Researcher: How can a nanobody grip a surface where charged arginines lie among methionines, small residues and exposed backbone? That is the problem at this site on a META domain-containing protein from Ideonella.

The target sequence is: MEHRPLRGTYWKVVELGGAKVAVSDRVQEPHLNFSASELRVSGSSGCNRLMGSFEHQGAALKFGPLAGTRMACLEPALASQEQQIFTQLQRVRSYRIHGDDLALLDATGQVSLKLQSVMLR

The starting nanobody is: QVQLVQSGGGLVQAGGSLRLSCAASVRIDSFWLVGWYRQAPGKQRELVADIFDDEFIYYADSGKGRFTISRDNAKNTVYLQMNRLKPEDTAVYYCHAQSTSFSGEEAWGQGTQVTVSS

The two are predicted to dock like this:
């Protein structure tokens, strides 16, 4: 089985803290892109874009401080999810990839986020 | 403490151009997310464009192809060039800057009115 690389892959967030991600056609699907050429991450928390840096060595992964755009996030479930995405990303310390599935893990080895690769046209 | 001072707004005829400026009190580099937002009366604030690092630029559909965001590191200033302006571009425009450094600095500019007459 060939595994997707962490970097250069579009990763759709599918689970956050063990629960399925809420989706709405009024916002972008939550996702991450790890740049193939720089230690930069970009993506969306749904309501807002997110940007920052990361450290990567083997399976070790840690995000630096993340910045986000400041658009209104009026649906309470999406606002809570957005806040939780930022909070959970700051706890990440390692990752695992199996095929098209990415798990971001906290310091205890528990899954903070699950993501799936999506091929963009 | 970062402070942002905006300039460049005003009244312009439809089809005209304006350049908005957002000058920072501290050095802004590639570790800063800088965005332009606008808010018309009775509407929600919306993102117009942002820049993070010189290679990570986003434009909202409302201004794509007409607006250009740029950064001048020597002047600590971010610009929004707005061409082929339409009456629906009338709004107060705000810049926002947020650092991804350890300090986590964040600020809004004071806002500048852009009015496009038909």
């Amino acid at each position: 089985m060939e595994h997707r690389p962490l970097r250069g892959t579009y990763w759709k967030v599918v689970e956050l803290g063990g629960a399925k991600v809420a989706v709405s056609d009024r916002v972008q699907e939550p996702h991450l892109n790890f740049s193939a050429s720089e230690l930069r991450v970009s993506g969306s928390s749904g309501c807002n874009r997110l940007m920052g840096s990361f450290e990567h060595q083997g399976a070790a992964l840690k995000f630096g401080p993340l910045a986000g755009t400041r658009m209104a996030c009026l649906e309470p479930a999406l606002a809570s999810q957005e806040q939780q995405i930022f909070t959970q990303l700051q706890r990440v310390r390692s990752y695992r990839i199996h095929g098209d599935d990415l798990a971001l893990l906290d310091a205890t080895g528990q899954v903070s986020l699950k993501l799936q690769s999506v091929m963009l046209r | 403490q970062v402070q942002l001072v905006q300039s460049g707004g005003g009244l312009v005829q439809a089809g005209g151009s304006l350049r908005l400026s957002c000058a920072a009190s501290v050095r802004i580099d590639s570790f800063w997310l800088v965005g332009w937002y606008r808010q018309a009366p009775g509407k929600q604030r919306e993102l117009v464009a942002d820049i993070f690092d010189d290679e990570f630029i986003y434009y909202a559909d409302s201004g794509k192809g007409r607006f250009t965001i740029s950064r001048d590191n020597a002047k600590n200033t971010v610009y929004l060039q707005m061409n082929r302006l339409k009456p629906e571009d009338t709004a107060v425009y705000y810049c926002h800057a947020q650092s991804t450094s350890f300090s986590g600095e964040e600020a809004w500019g004071q806002g500048t009115q852009v009015t496009v007459s038909s």

Modeller: Structures and binding changes alike come from computer predictions for each variant, not from measurements. Each round makes a mutation in the template, the best design so far, and is judged against it. Numbering runs sequentially along each chain, not by an antibody scheme.

Researcher: What does S30R do in CDR1?

Modeller: S30 hydrogen-bonds to target R40, and the mutation ranks worse. R30 forms a salt bridge with target E38, which apparently does not repay the lost hydrogen bonds. In the framework, Y37 gains contact with target M71, while L47 loses target T69.

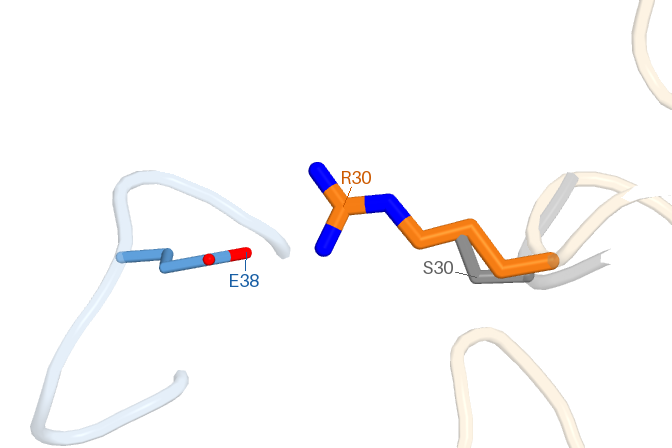
S30R beside target E38, with the old binder laid onto the new pose, the old side chain gray, the new one orange and the target blue. Each close-up shows one of several predicted models, with close polar atoms joined by dashes; the text goes by what most predictions agree on, which may be fewer bonds.

Researcher: In CDR2, Y58 rests against target R49. What about Y58R?

Modeller: It is predicted to weaken binding sharply. No reliable pose emerges, but repulsion between the two arginines is a plausible cause.

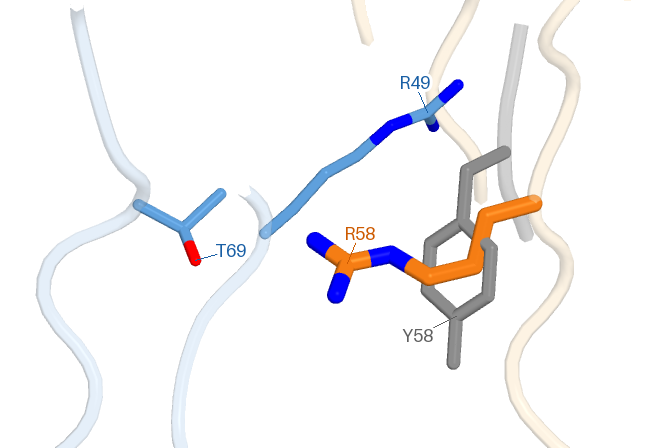
Y58R with target R49 and T69.

Researcher: And Y58T, at that same contact?

Modeller: That ranks worse too, though less severely, and its placement is uncertain. Threonine adds no charge but is probably too short to replace the ring against target R49.

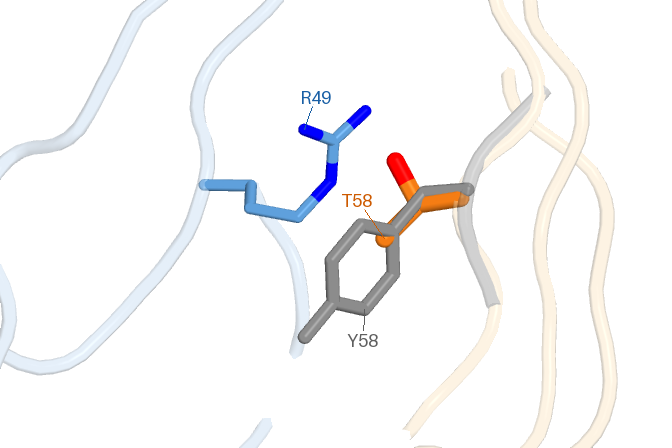
Y58T laid onto the earlier pose, beside target R49.

Researcher: F56, also in CDR2, lies against target R40 and M51. How does F56E fare?

Modeller: Far worse, with no dependable pose. Glutamate could in principle pair with the arginine, but it likely sacrifices the broad nonpolar surface that covers both target side chains.

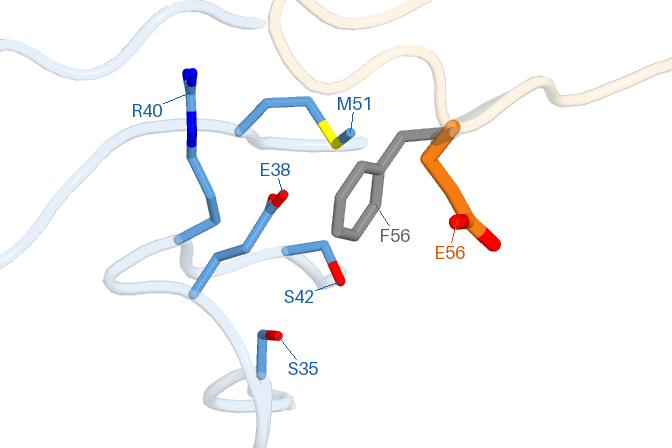
F56E laid onto the earlier pose, with target S35, E38, R40, S42 and M51.

Researcher: E106 in CDR3 forms a salt bridge with target R70. What follows from E106W?

Modeller: Predicted binding weakens greatly, and the complex is unresolved. The binder's Y37, H96 and W108 already surround that arginine, so another ring is presumably a poor trade for its countercharge.

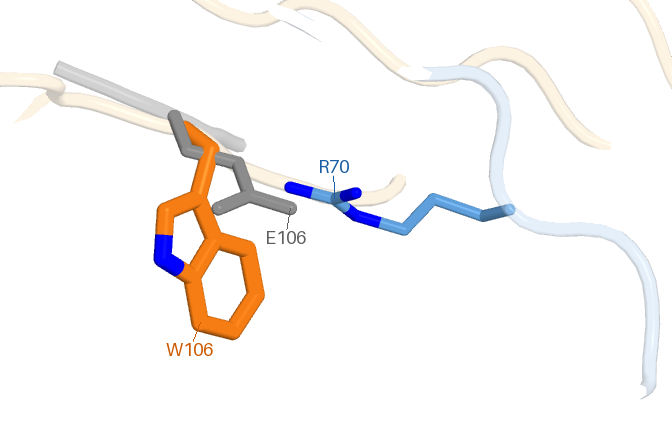
E106W with target R70.

Researcher: D53 in CDR2 pairs with target R40 but sits near the like-charged target E38. What does D53T do?

Modeller: It ranks far worse. There is no trustworthy geometry to inspect, but the salt bridge seems to be worth more than relief from the repulsion.

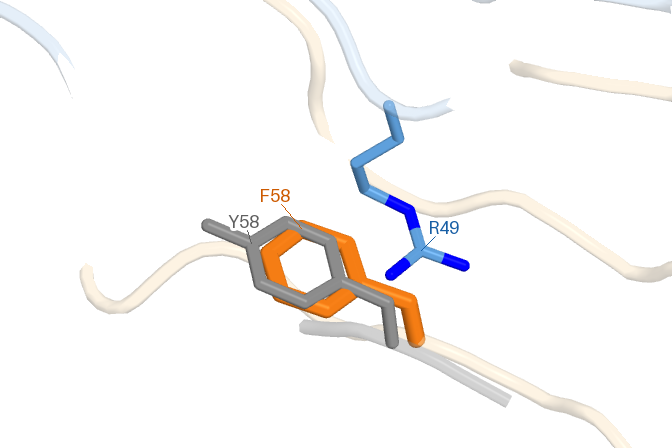
Y58F with target R49.

Researcher: Where does Y58F fit in, at the ring lying against target R49?

Modeller: That round comes just before D53T, on the same template, and ranks about the same. F58 keeps the contact, suggesting that the ring matters more than the hydroxyl. The template retains both Y58 and D53.

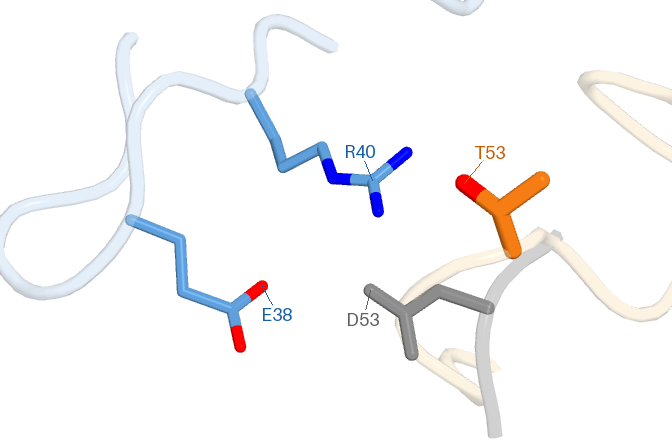
D53T laid onto the earlier pose, with target E38 and R40.

Researcher: F52 in CDR2 covers target M51 and G52. What about F52N?

Modeller: A large loss of binding is predicted, with no settled pose. Glycine leaves room on the target strand for a flat ring, which small, polar asparagine probably cannot replace.

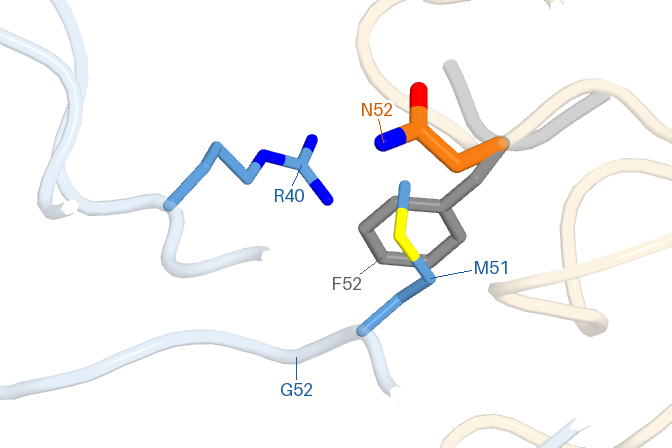
F52N laid onto the earlier pose, with target R40, M51 and G52.

Researcher: S101 in CDR3 only grazes target P65. How does S101F compare?

Modeller: It ranks better and becomes the template. F101 still hardly reaches that proline, so its own contacts do not explain the gain. Binder T100 now meets target G52 and binder S103 meets target P65, so the loop may settle differently.

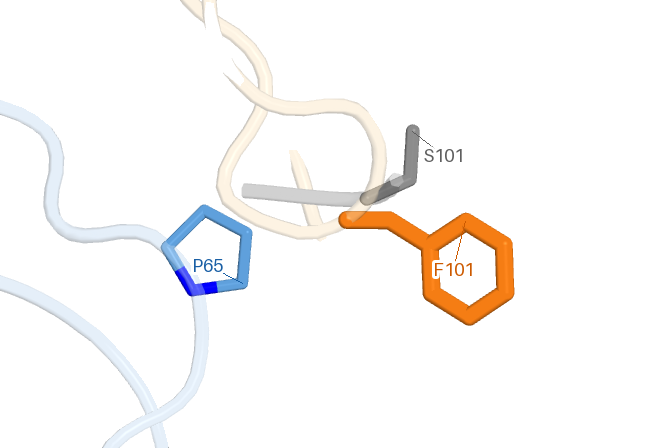
S101F with target P65.

Researcher: W32 in CDR1 has no consistent contact with the target. What does W32L do?

Modeller: It is predicted to strengthen binding and is carried forward. L32 nestles against target P65 and A67. Elsewhere, L33 reaches target T69, F56 reaches target E38, and F101 gains a backbone-to-backbone hydrogen bond with target L66. D53 no longer sits close to target E38, though hydrogen bonds from S30 to target R40 and from Q98 to target R70 are lost. The smaller side chain may let the loops seat more closely.

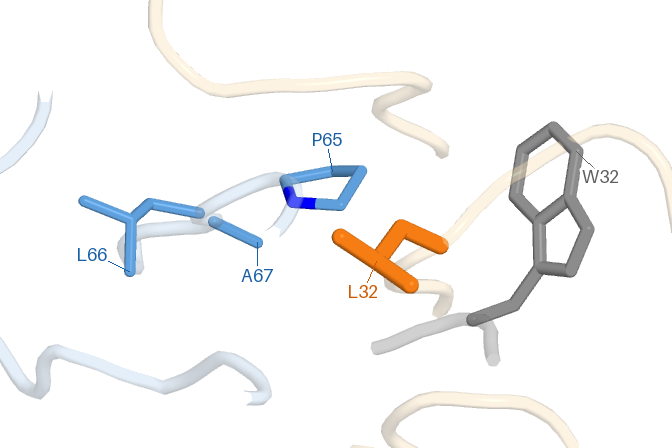
W32L with target P65, L66 and A67.

Researcher: Q98 in CDR3 touches target A67 and hydrogen-bonds to the backbone of target G68. What happens with Q98L?

Modeller: The variant ranks far worse and cannot be placed reliably. Leucine has no side-chain group for that hydrogen bond, so it may leave the target backbone covered but without a partner.

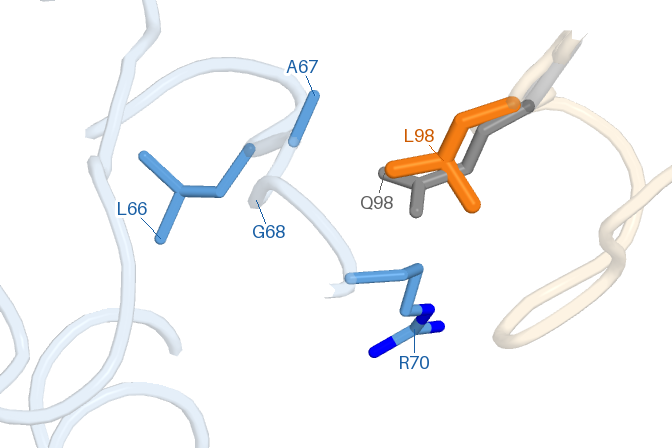
Q98L laid onto the earlier pose, with target L66, A67, G68 and R70.

Researcher: L33 in CDR1 sits among target M51, A67, G68 and T69. What about L33D?

Modeller: Binding is predicted to weaken greatly, and no clear pose results. Burying a charge in this largely nonpolar patch probably costs too much.

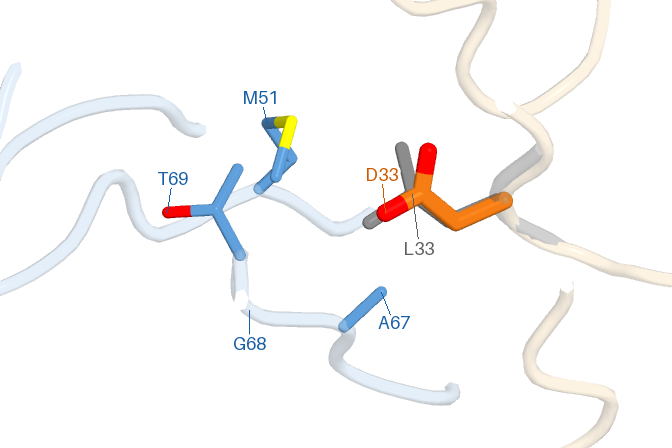
L33D laid onto the earlier pose, with target M51, A67, G68 and T69.

Researcher: F101 now lies against target R70, Q83 and F86, with backbone hydrogen bonds to target L66 and R70. What does F101Y change?

Modeller: It ranks better, giving a new template. Y101 keeps those hydrogen bonds and the packing with target R70 and F86, while trading target Q83 for E82, to which it also hydrogen-bonds. The added hydroxyl finding a partner is the likely benefit.

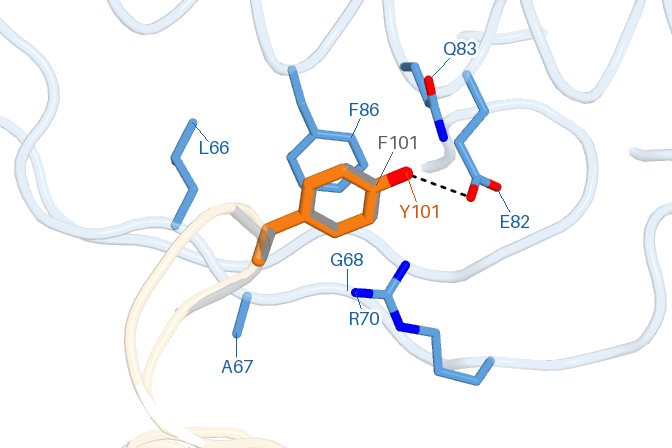
F101Y with target L66, A67, G68, R70, E82, Q83 and F86.

Researcher: Back at L33, with its contacts to target M51 and A67 through T69, how does L33Y do?

Modeller: Far worse. Y33 still touches target M51, A67 and T69 but loses G68. Together with the aspartate result, this suggests a space suited to a medium-sized nonpolar side chain.

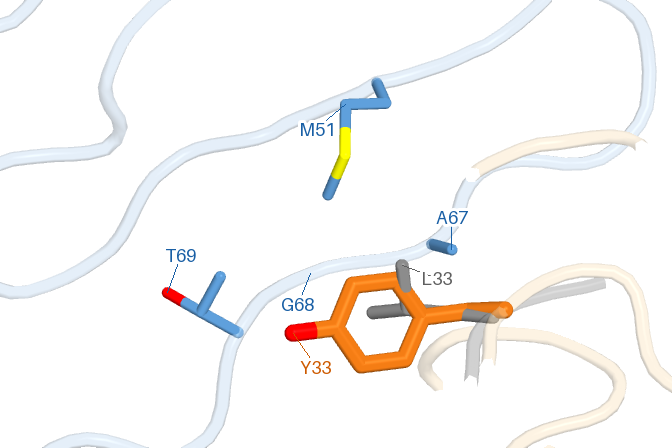
L33Y with target M51, A67, G68 and T69.

Researcher: Y101 engages target L66, R70, E82 and F86. What is the effect of Y101S?

Modeller: Predicted binding falls steeply. S101 holds no lasting contact, and binder L32 and F52 both lose target A67. The ring seems to anchor the loop and support the packing nearby.

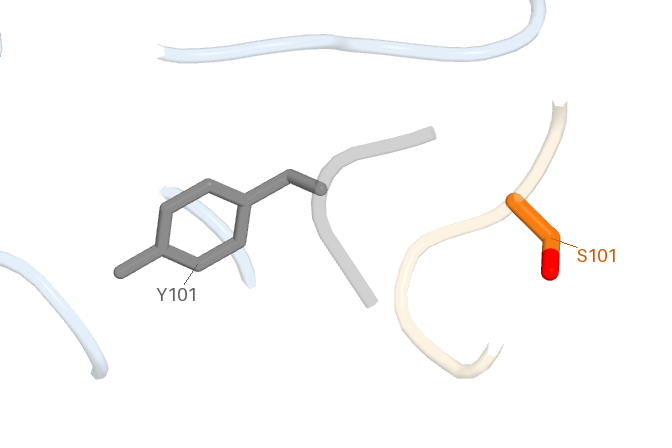
Y101S, with the old binder laid onto the new pose and no target residue close enough to draw.

Researcher: And Y101L, starting from those same tyrosine contacts?

Modeller: It also ranks far worse. L101 keeps the backbone bond to target L66 and touches target L66, A67 and F86, but loses target R70 and E82. Hydrophobicity alone apparently cannot replace the ring's reach and its hydroxyl.

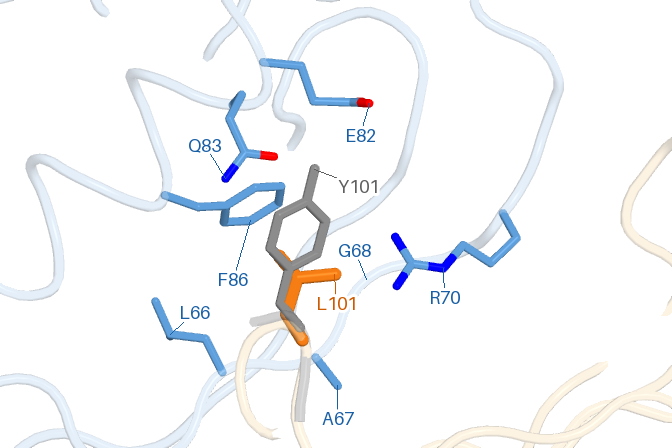
Y101L with target L66, A67, G68, R70, E82, Q83 and F86.

Researcher: Y58 still leans on target R49. What does Y58F do in this template?

Modeller: Predicted binding is again essentially unchanged, so tyrosine stays. F58 makes the same contact, and the hydroxyl seems to add little here.

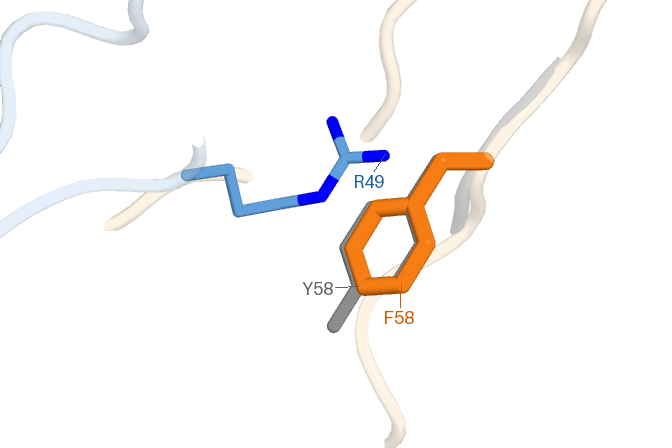
Y58F with target R49.

Researcher: Which design is best overall?

Modeller: The one carrying W32L and S101Y, the latter reached through phenylalanine. It ranks far better than the start, and its interface is confidently predicted.

Its sequence is: QVQLVQSGGGLVQAGGSLRLSCAASVRIDSFLLVGWYRQAPGKQRELVADIFDDEFIYYADSGKGRFTISRDNAKNTVYLQMNRLKPEDTAVYYCHAQSTYFSGEEAWGQGTQVTVSS

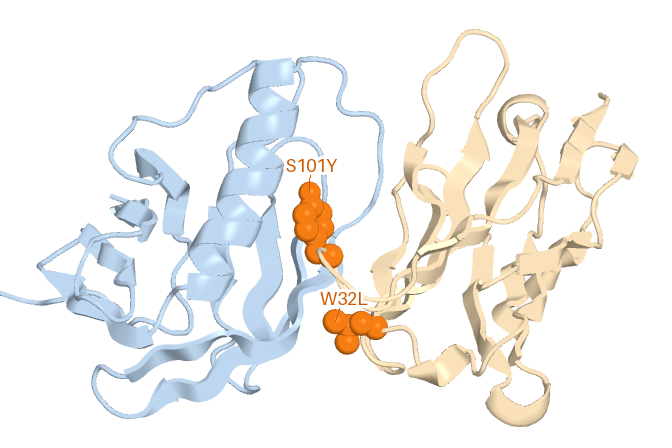
The final complex, with the target pale blue, the binder pale orange and the side chains that differ from the start as orange spheres.

Researcher: What does this target want from a binder?

Modeller: The predictions favor tyrosine at binder position 101, with its ring against target R70 and F86 and a hydrogen bond to target E82. They favor leucines at 32 and 33 over the target stretch from P65 to T69, and aromatic rings at 52, 56 and 58, where either tyrosine or phenylalanine serves at 58.

They also favor keeping specific polar partners: Q98 for the backbone of target G68, and E106 for target R70. D53 appears important in the starting design, although its salt bridge is not among the final contacts. Binder D50 pairs with target R49, and binder F102 lies against target F86, T87 and Q90, but no round tests either.

The changes to avoid are a positive charge facing target R49, charged or small polar residues in place of the nonpolar contacts, a bulky ring at 33, and nonpolar replacements that give up a salt bridge or a bond to the target's backbone.